An isoleucine sits in a loop of the DUF5655 domain-containing protein from Hyphomicrobiales, its branched side chain flanked by a small glycine and alanine. Nearby lie several strands bearing both polar and nonpolar groups, and another loop that presents a cysteine. This surface is the target for a helical minibinder of 73 residues.

Target sequence: MLDFAVPTRAAAKRPKPFDWQRPTQYDDCQKAAFHRAASNRLKLLAAQLDWPKADFDLRSNKAGIAVSGEIALHHERVYISVSQSCMGAQSGILIRTCKGRRDYTGGRNHFAALTLLDDPPALAERVTAVMAGG

Starting binder: MSLFVIRFIRRLSKRLGISEETIYLFYGLVKNFVGSDNEDKILLVLAHELRMFFNVELSDKEAREILKQAKEE

In silico complex, binder last:
């Protein structure tokens, strides 16, 4: 009997791609879908980073002033915010270092494309780099 | 550009420490992005985009209060 090693695919750990650019401001169903998708991806990110649920806060604000509203994950070292931006999809993830779970403005802004949400290992590498370099 | 918009931008500039000229440039981008004649919506989205890109603290409540104050002048 021949033994075959089945490679572990990175794609097997990835969610299905979501259409992050689809307009949300006049479509309550699409806005709700955007928030569910973003929350799901931020939980996958936290799992990829081995953060227990007690170590972060995840909030979804559909009534927020951004076109899409805003989804935020706040860890003791980093704040991550997801929204649709007038500057385009390349700026839809804001990653900011912070000095604690109540620090919303402490560090430098770093931006990543919304599509990186669909690649939790890659997003986790980006977040780790931000935390390492300040 | 209406006096309401001018007053909002002036108040936001003072609150955030961002020049009025820079805020006017963002206003043009946001107006096109929102694609609506609803000035309240445009101005609130403007506040969000500025707080994101300039790493400044501004709550949704503060943004709405600035909007209210600009209307009442």
């Amino acid at each position: 009997m021949l033994d075959f090693a089945v490679p572990t695919r990175a794609a097997a750990k990835r969610p299905k791609p979501f259409d992050w650019q689809r307009p949300t401001q006049y479509d309550d169903c699409q806005k709700a879908a955007f928030h569910r998708a973003a929350s799901n991806r931020l939980k996958l990110l936290a799992a990829q980073l081995d953060w227990p649920k007690a170590d972060f806060d995840l909030r979804s604000n559909k009534a927020g002033i951004a076109v899409s509203g805003e989804i935020a994950l706040h860890h003791e070292r980093v704040y991550i915010s997801v929204s649709q931006s007038c500057m385009g999809a390349q700026s839809g993830i804001l990653i900011r270092t912070c000095k604690g779970r109540r620090d919303y403005t402490g560090g430098r802004n770093h931006f990543a494309a919304l599509t990186l949400l669909d690649d939790p290992p890659a997003l986790a590498e980006r977040v780790t780099a931000v935390m390492a370099g300040g | 550009m209406s006096l309401f918009v001018i007053r909002f931008i002036r108040r936001l500039s003072k609150r955030l420490g961002i020049s009025e000229e820079t805020i006017y440039l963002f206003y043009g981008l946001v107006k096109n992005f929102v694609g609506s004649d609803n000035e309240d919506k445009i101005l609130l989205v403007l506040a969000h985009e500025l707080r994101m890109f300039f790493n400044v603290e501004l709550s949704d409540k503060e943004a709405r209060e600035i909007l209210k104050q600009a209307k009442e002048e």

Nothing here is measured: the structures and the effects of the substitutions are all computed predictions.

In the starting design, the binder's helix 2 lies against target V67 and C86, helix 3 runs from the target's I65 loop across the strands, and helix 4 approaches target N61, A63 and I65. Each variant is made from the running best, initially this design, and every substitution is in the binder.

The first variant, D60->A, greatly hurts predicted binding. The aspartate, in helix 4, hydrogen bonds to target N61 and to the backbone of target I65, while also resting against that isoleucine. Alanine has no side-chain oxygen to accept such bonds, which may explain the loss. The variant cannot be placed reliably on the target, so its contacts are unknown, and D60 stays.

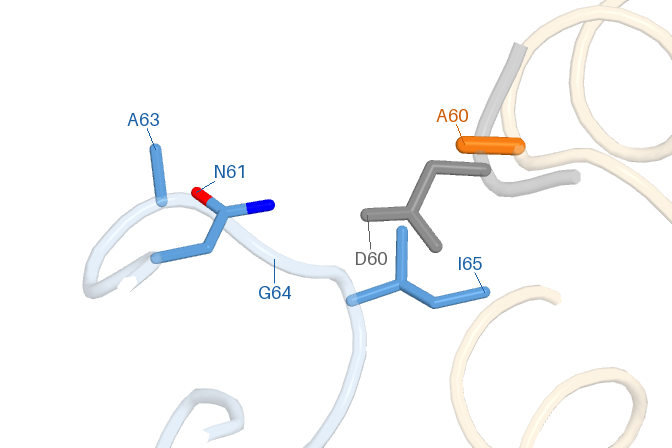
D60->A beside target N61, A63, G64 and I65, with the old side chain in gray, the new one in orange and target residues in blue. The close-ups each come from a single predicted structure, whose polar contacts are dashed; the text follows the consensus of the predictions, so the two can differ.

Against the running best, H48->F is predicted to make a better binder. The histidine in helix 3 lies against target I65 and A66 and hydrogen bonds to target S83. Phenylalanine gives up that bond but packs against all of these residues and target E70 as well, while binder R51 loses touch with I65. A larger, nonpolar ring apparently fills this space well enough to outweigh a hydrogen bond. F48 is carried forward.

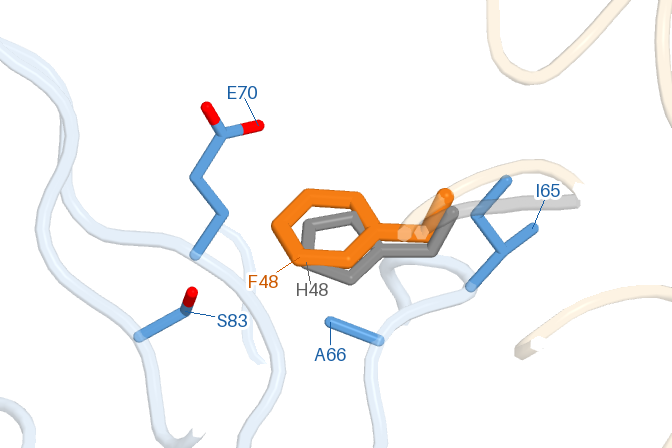
H48->F with target I65, A66, E70 and S83.

If M52->R is introduced, binding is expected to improve. The methionine, a turn further along helix 3, touches target L94 and bonds through its backbone to target N109. Arginine keeps these contacts, reaches target F111, and hydrogen bonds to target S85 and the backbone of S91. Its long stem seems to stand in for methionine while its tip supplies donors to nearby oxygens. The gain comes even though binder D60 loses its bond to target N61, and R52 joins the running best.

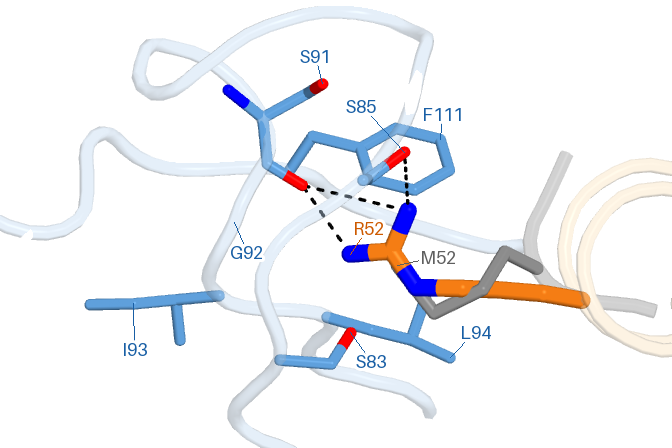
M52->R among target S85, S91, G92, L94 and F111.

In the prediction, K41->R + V45->N leaves the binder holding the target more tightly. Both positions are in helix 3. The lysine only grazes the target, whereas arginine packs against target V67, although it brings its positive charge near that of target K31. At position 45, asparagine preserves valine's packing on V67, adds a hydrogen bond to the V67 backbone, and forms a main-chain bond with target I65.

Elsewhere, binder L29 meets target C86, binder S36 settles against target Y26, and binder D60 regains target N61. Pairing with the loop's backbone is a plausible source of the gain, but this variant alone cannot separate the substitutions. Both are carried forward.

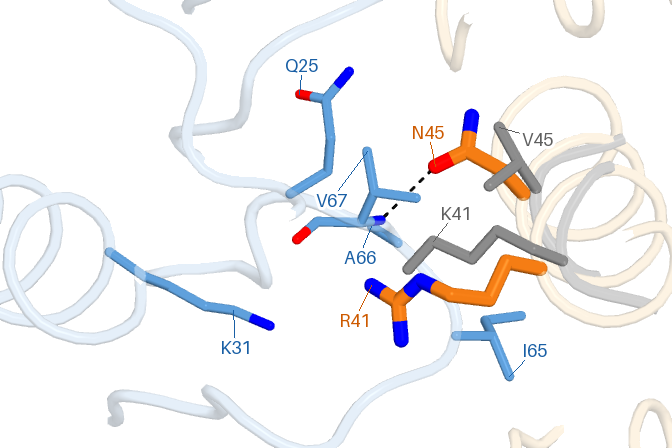
K41->R + V45->N with target Q25, K31, I65, A66 and V67.

The F33->V + D60->L form is predicted to perform worse than the running best. In helix 2, F33 spans target V67, Q84, S85 and C86; the smaller valine keeps only C86 among these, with a backbone hydrogen bond to target Q25. Leucine at 60 makes no lasting contact where aspartate engages target N61 and I65. Binder L44 and N45 pick up target G64, but the main-chain bond from N45 to I65 disappears. Either substitution could be responsible, and neither is kept.

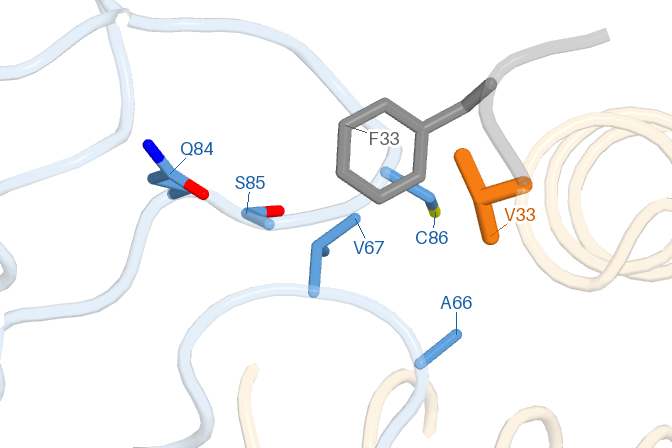
F33->V with target A66, V67, Q84, S85 and C86.

When A47->D is modeled, the complex is strongly destabilized. The alanine in helix 3 just brushes target I65, and aspartate presses against it. A carboxylate is costly to strip of water, and a hydrocarbon neighbor offers no compensation, which is a likely cause. The salt bridge from binder R51 to target E70 also goes, as do backbone bonds from binder N45 to target I65 and from binder R52 to target R96. Even a position with little contact can restrict the choice of side chain, and A47 stays.

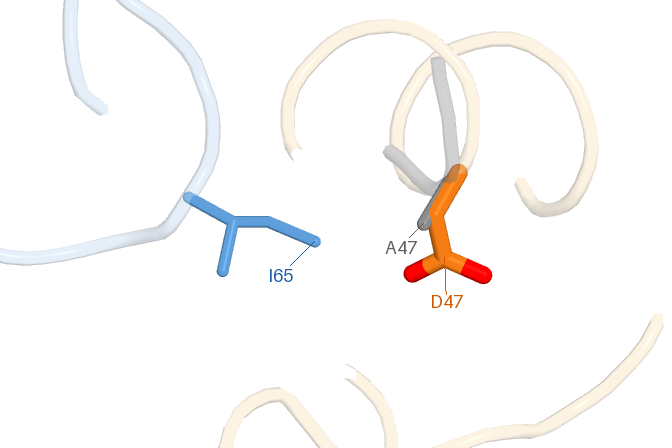
A47->D next to target I65.

Binding is next computed for F48->D, which hurts it severely. Aspartate still touches target I65 and A66 but no longer reaches target E70 and S83 as the ring does. It probably leaves space unfilled and places a negative charge uncomfortably near E70. Binder R52 gains a hydrogen bond to S83, but binder R51 again loses its salt bridge and N45 its main-chain bond. The running best keeps F48.

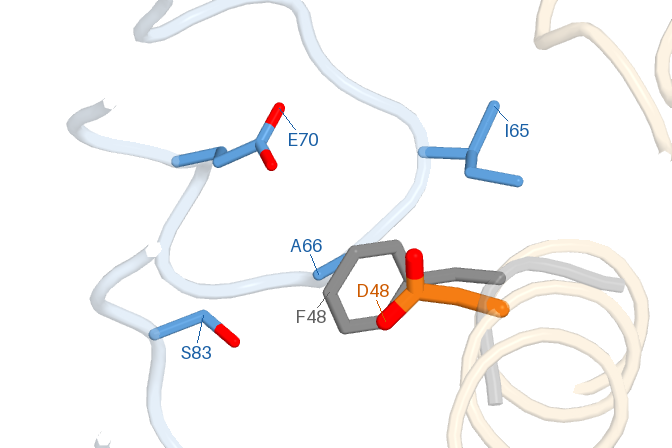
F48->D with target I65, A66, E70 and S83.

Against the running best, R64->K is predicted to leave binding essentially unchanged. Either residue at this helix 4 position hydrogen bonds to the backbone of target A63 and lies along target I65. A flexible chain ending in a positively charged donor seems sufficient. Packing is lost between binder S36 and target Y26 and between binder R41 and target V67, without evident cost. With no gain, R64 remains.

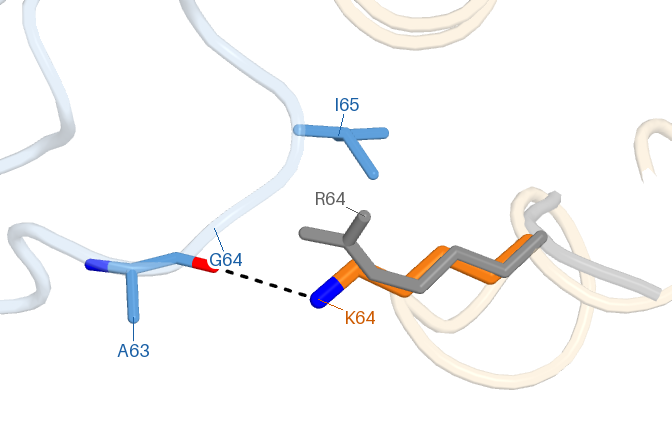
R64->K beside target A63, G64 and I65.

If L29->P + R64->K is introduced, binding is expected to stay about the same. Leucine in helix 2 rests on target C86, which proline scarcely reaches. The lysine this time keeps target I65 but lacks arginine's bond to target A63, and binder F48 loses contact with target E70. These contacts appear dispensable. Proline usually strains a helix, and the contacts do not explain why it is tolerated here. Neither substitution is adopted.

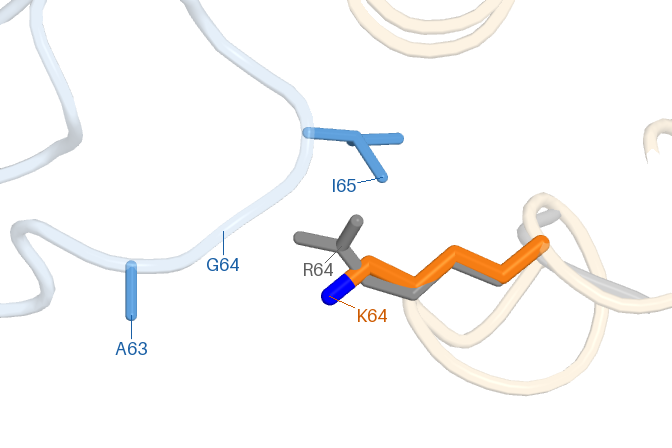
The R64->K substitution of this pair, with target A63, G64 and I65.

F33->R, by prediction, leaves the binder holding the target far less tightly. Of the phenylalanine's contacts with target V67, Q84, S85 and C86, arginine retains only C86. Neighboring binder residues let go too: L29 of target C86, V34 of target Q25, and S36 of its packing on target Y26. New contacts from binder F26 and E49 to target M87 do not make up the difference. The patch appears to suit a broad, neutral ring better than a flexible, charged chain, and F33 stays.

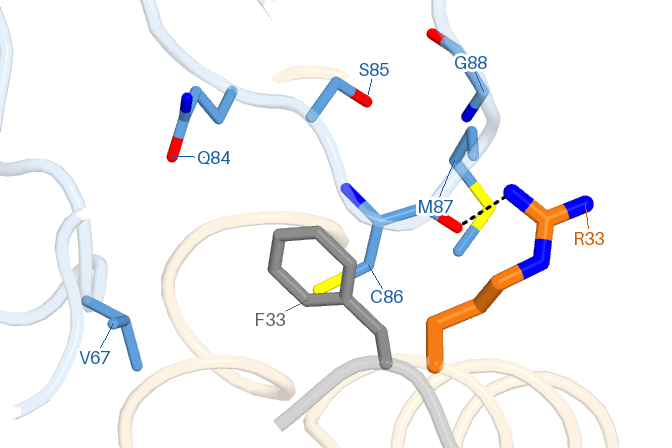
F33->R with target V67, Q84, S85, C86 and M87.

The L3->E form is computed to perform on a par with the running best. Position 3 is in helix 1, where neither leucine nor glutamate has a persistent contact with the target. Its distance from the interface presumably explains why so large a change in chemistry matters so little. L3 is retained.

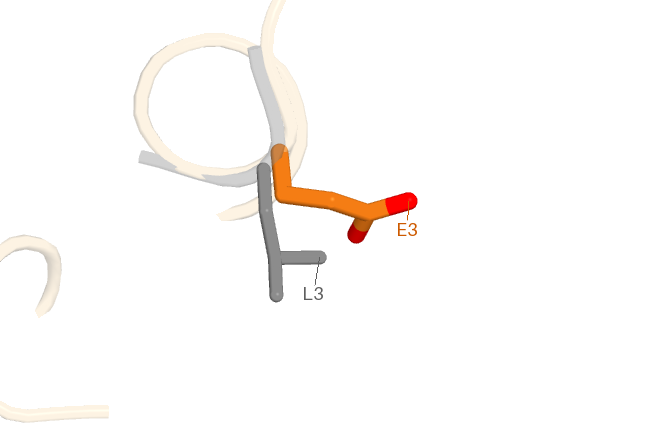
L3->E, with no target residue near enough to be drawn.

When D60->F is modeled, the complex is greatly destabilized. Phenylalanine still packs against target I65 but cannot reproduce aspartate's hydrogen bond to target N61. Binder N45 also loses its main-chain bond with I65 and its bond to target V67, gaining a different bond to the I65 backbone. Since the M52->R variant improves despite losing the N61 bond, that bond is unlikely to be the whole explanation. A small polar side chain may suit this edge of the loop more generally, and D60 stays.

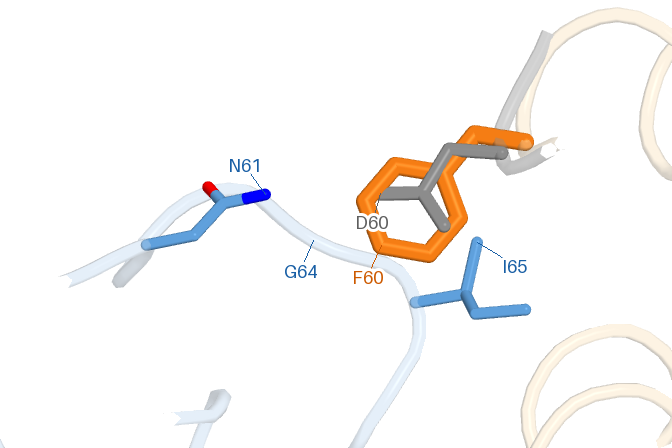
D60->F beside target N61, G64 and I65.

Binding is computed for L25->K, which neither helps nor hurts it. Although this position belongs to helix 2, neither leucine nor lysine engages the target steadily, and the other contacts are unchanged. The new charge can probably remain in water. The running best keeps L25.

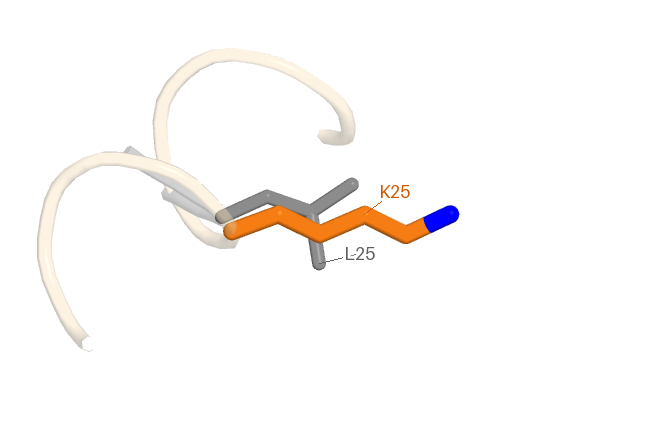
L25->K, with no target residue within drawing range.

Against the running best, the reversion R41->K is predicted to give an equally good binder. Lysine hardly reaches target V67, giving up arginine's packing there, but it also avoids the close approach to target K31. This variant holds N45 alongside the original lysine, so it points to V45->N as the source of the earlier paired gain. R41 remains, since reverting brings no advantage.

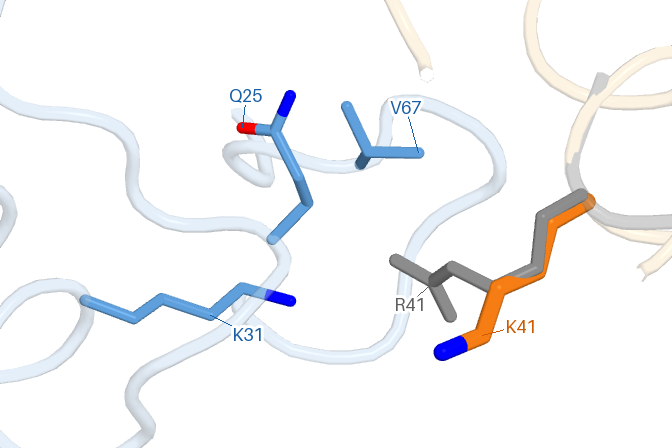
R41->K with target Q25, K31 and V67.

If F53->E is introduced, predicted binding stays about the same. At the end of helix 3, phenylalanine leans on target F111 and bonds through its backbone to target N109. Glutamate loses the ring contact and keeps the backbone bond, which needs no particular side chain. This aromatic contact seems to contribute little, perhaps because binder R52 also covers F111. The substitution is not carried forward.

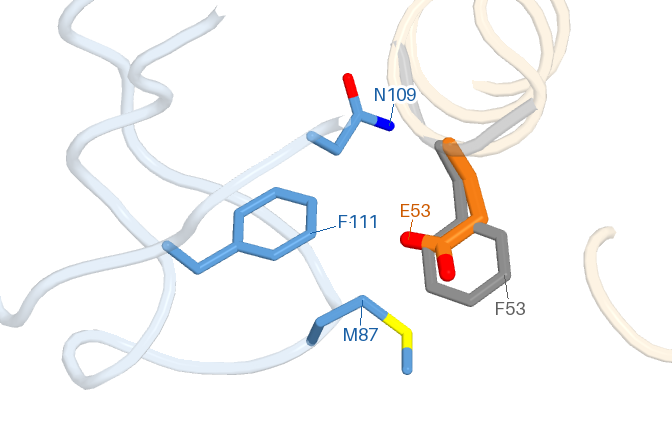
F53->E near target M87, N109 and F111.

F33->W + V56->M is expected to leave the binder holding the target just as tightly. Tryptophan covers target V67, Q84, S85 and C86 as phenylalanine does, consistent with a preference for an aromatic face. In the loop after helix 3, valine skims target T105, and methionine finds no regular partner. Some contacts lapse elsewhere, including the bond from binder R52 to target S85. Offsetting effects cannot be excluded, and the running best is unchanged.

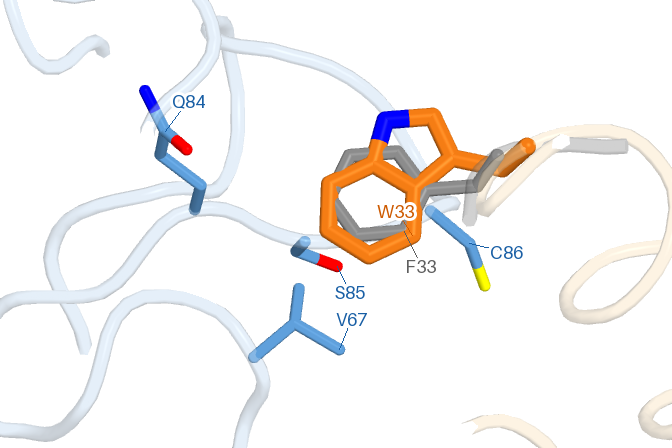
F33->W with target V67, Q84, S85 and C86.

The R41->M form is predicted to perform on a par with the running best. Methionine keeps the packing against target V67 and removes the positive charge near target K31. That repulsion therefore appears to cost little, and arginine, lysine and methionine serve about equally. R41 stays.

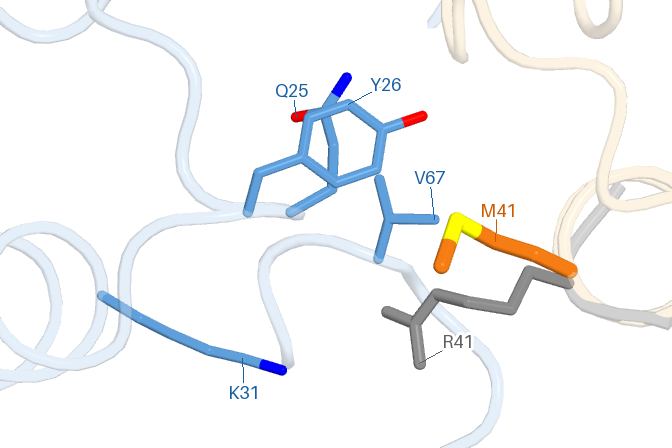
R41->M with target Q25, Y26, K31 and V67.

When S36->Y + F48->I is modeled, the complex is markedly destabilized. Serine, in the loop after helix 2, touches and hydrogen bonds to target Y26. Tyrosine makes no stable contact, although binder D37 takes up bonds to target Q25 and Y26. Isoleucine at 48 keeps target I65 and A66 but, like aspartate, falls short of E70 and S83, and binder N45 loses its main-chain bond. Nonpolar character alone may be insufficient at 48, but the loss cannot be assigned to either substitution. Both are dropped.

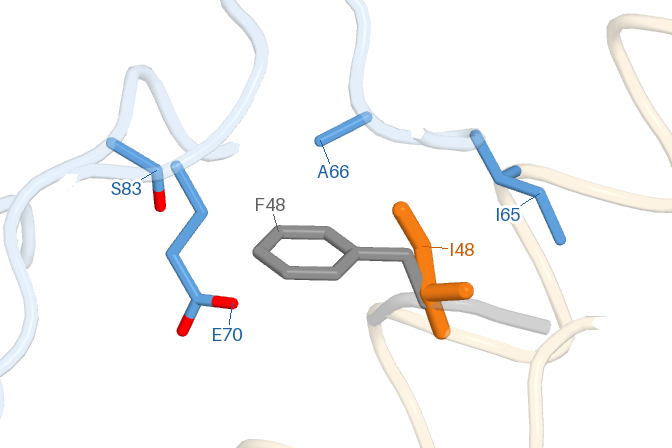
F48->I with target I65, A66, E70 and S83.

Binding is computed for E49->Y, which weakens it greatly. The glutamate in helix 3 lies against target S85 and C86, hydrogen bonding to S85 and the backbone of C86. Tyrosine preserves the packing but trades those bonds for a bond to the backbone of target Q84. Binder R52 picks up target E70 and S81, while binder L29, S36 and R41 lose packing. The carboxylate appears to match the donors here in a way the bulky phenol cannot, and E49 stays.

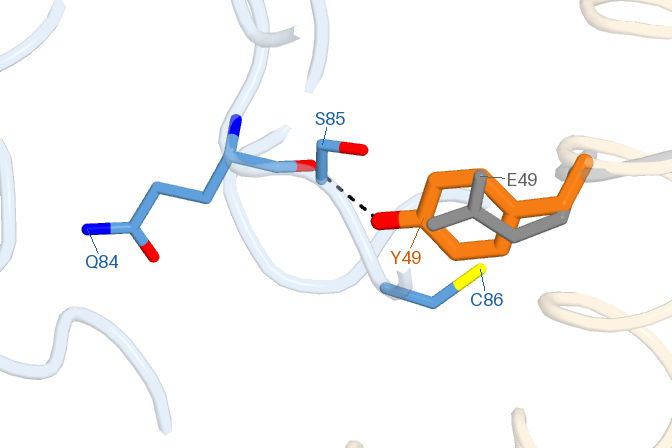
E49->Y beside target Q84, S85 and C86.

The best design overall carries K41->R + V45->N + H48->F + M52->R. It is predicted to bind far better than the starting design, and its interface is modeled with confidence.

Final binder: MSLFVIRFIRRLSKRLGISEETIYLFYGLVKNFVGSDNEDRILLNLAFELRRFFNVELSDKEAREILKQAKEE

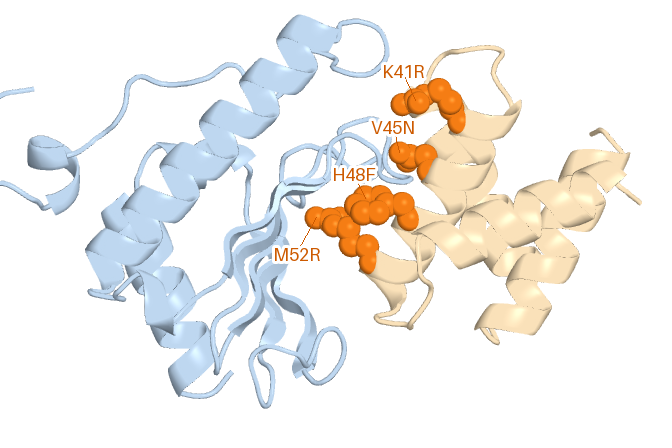
The whole final complex, with the target in pale blue, the binder in pale orange and the side chains that differ from the start as orange spheres.

For this target, the predictions favor aromatic packing combined with hydrogen bonds to the target's backbone. Binder position 48 does best with phenylalanine, reaching from target I65 and A66 to E70 and S83. Position 33 favors a ring over target V67 and the Q84 to C86 stretch, with tryptophan apparently as acceptable as phenylalanine. Among the polar positions, the favored residues are asparagine at 45 for the backbone of the target's I65 loop, glutamate at 49 for target S85 and C86, arginine at 52 for target S85 and the backbone of S91 and G92, and aspartate at 60 beside target N61 and I65.

Binder positions 3, 25, 29, 41, 53, 56 and 64 appear to tolerate the substitutions tried, with no predicted gain. The predictions disfavor a carboxylate against target I65 at binder position 47 or 48, arginine in place of the ring at 33, tyrosine at 49, and nonpolar replacements for the aspartate at 60.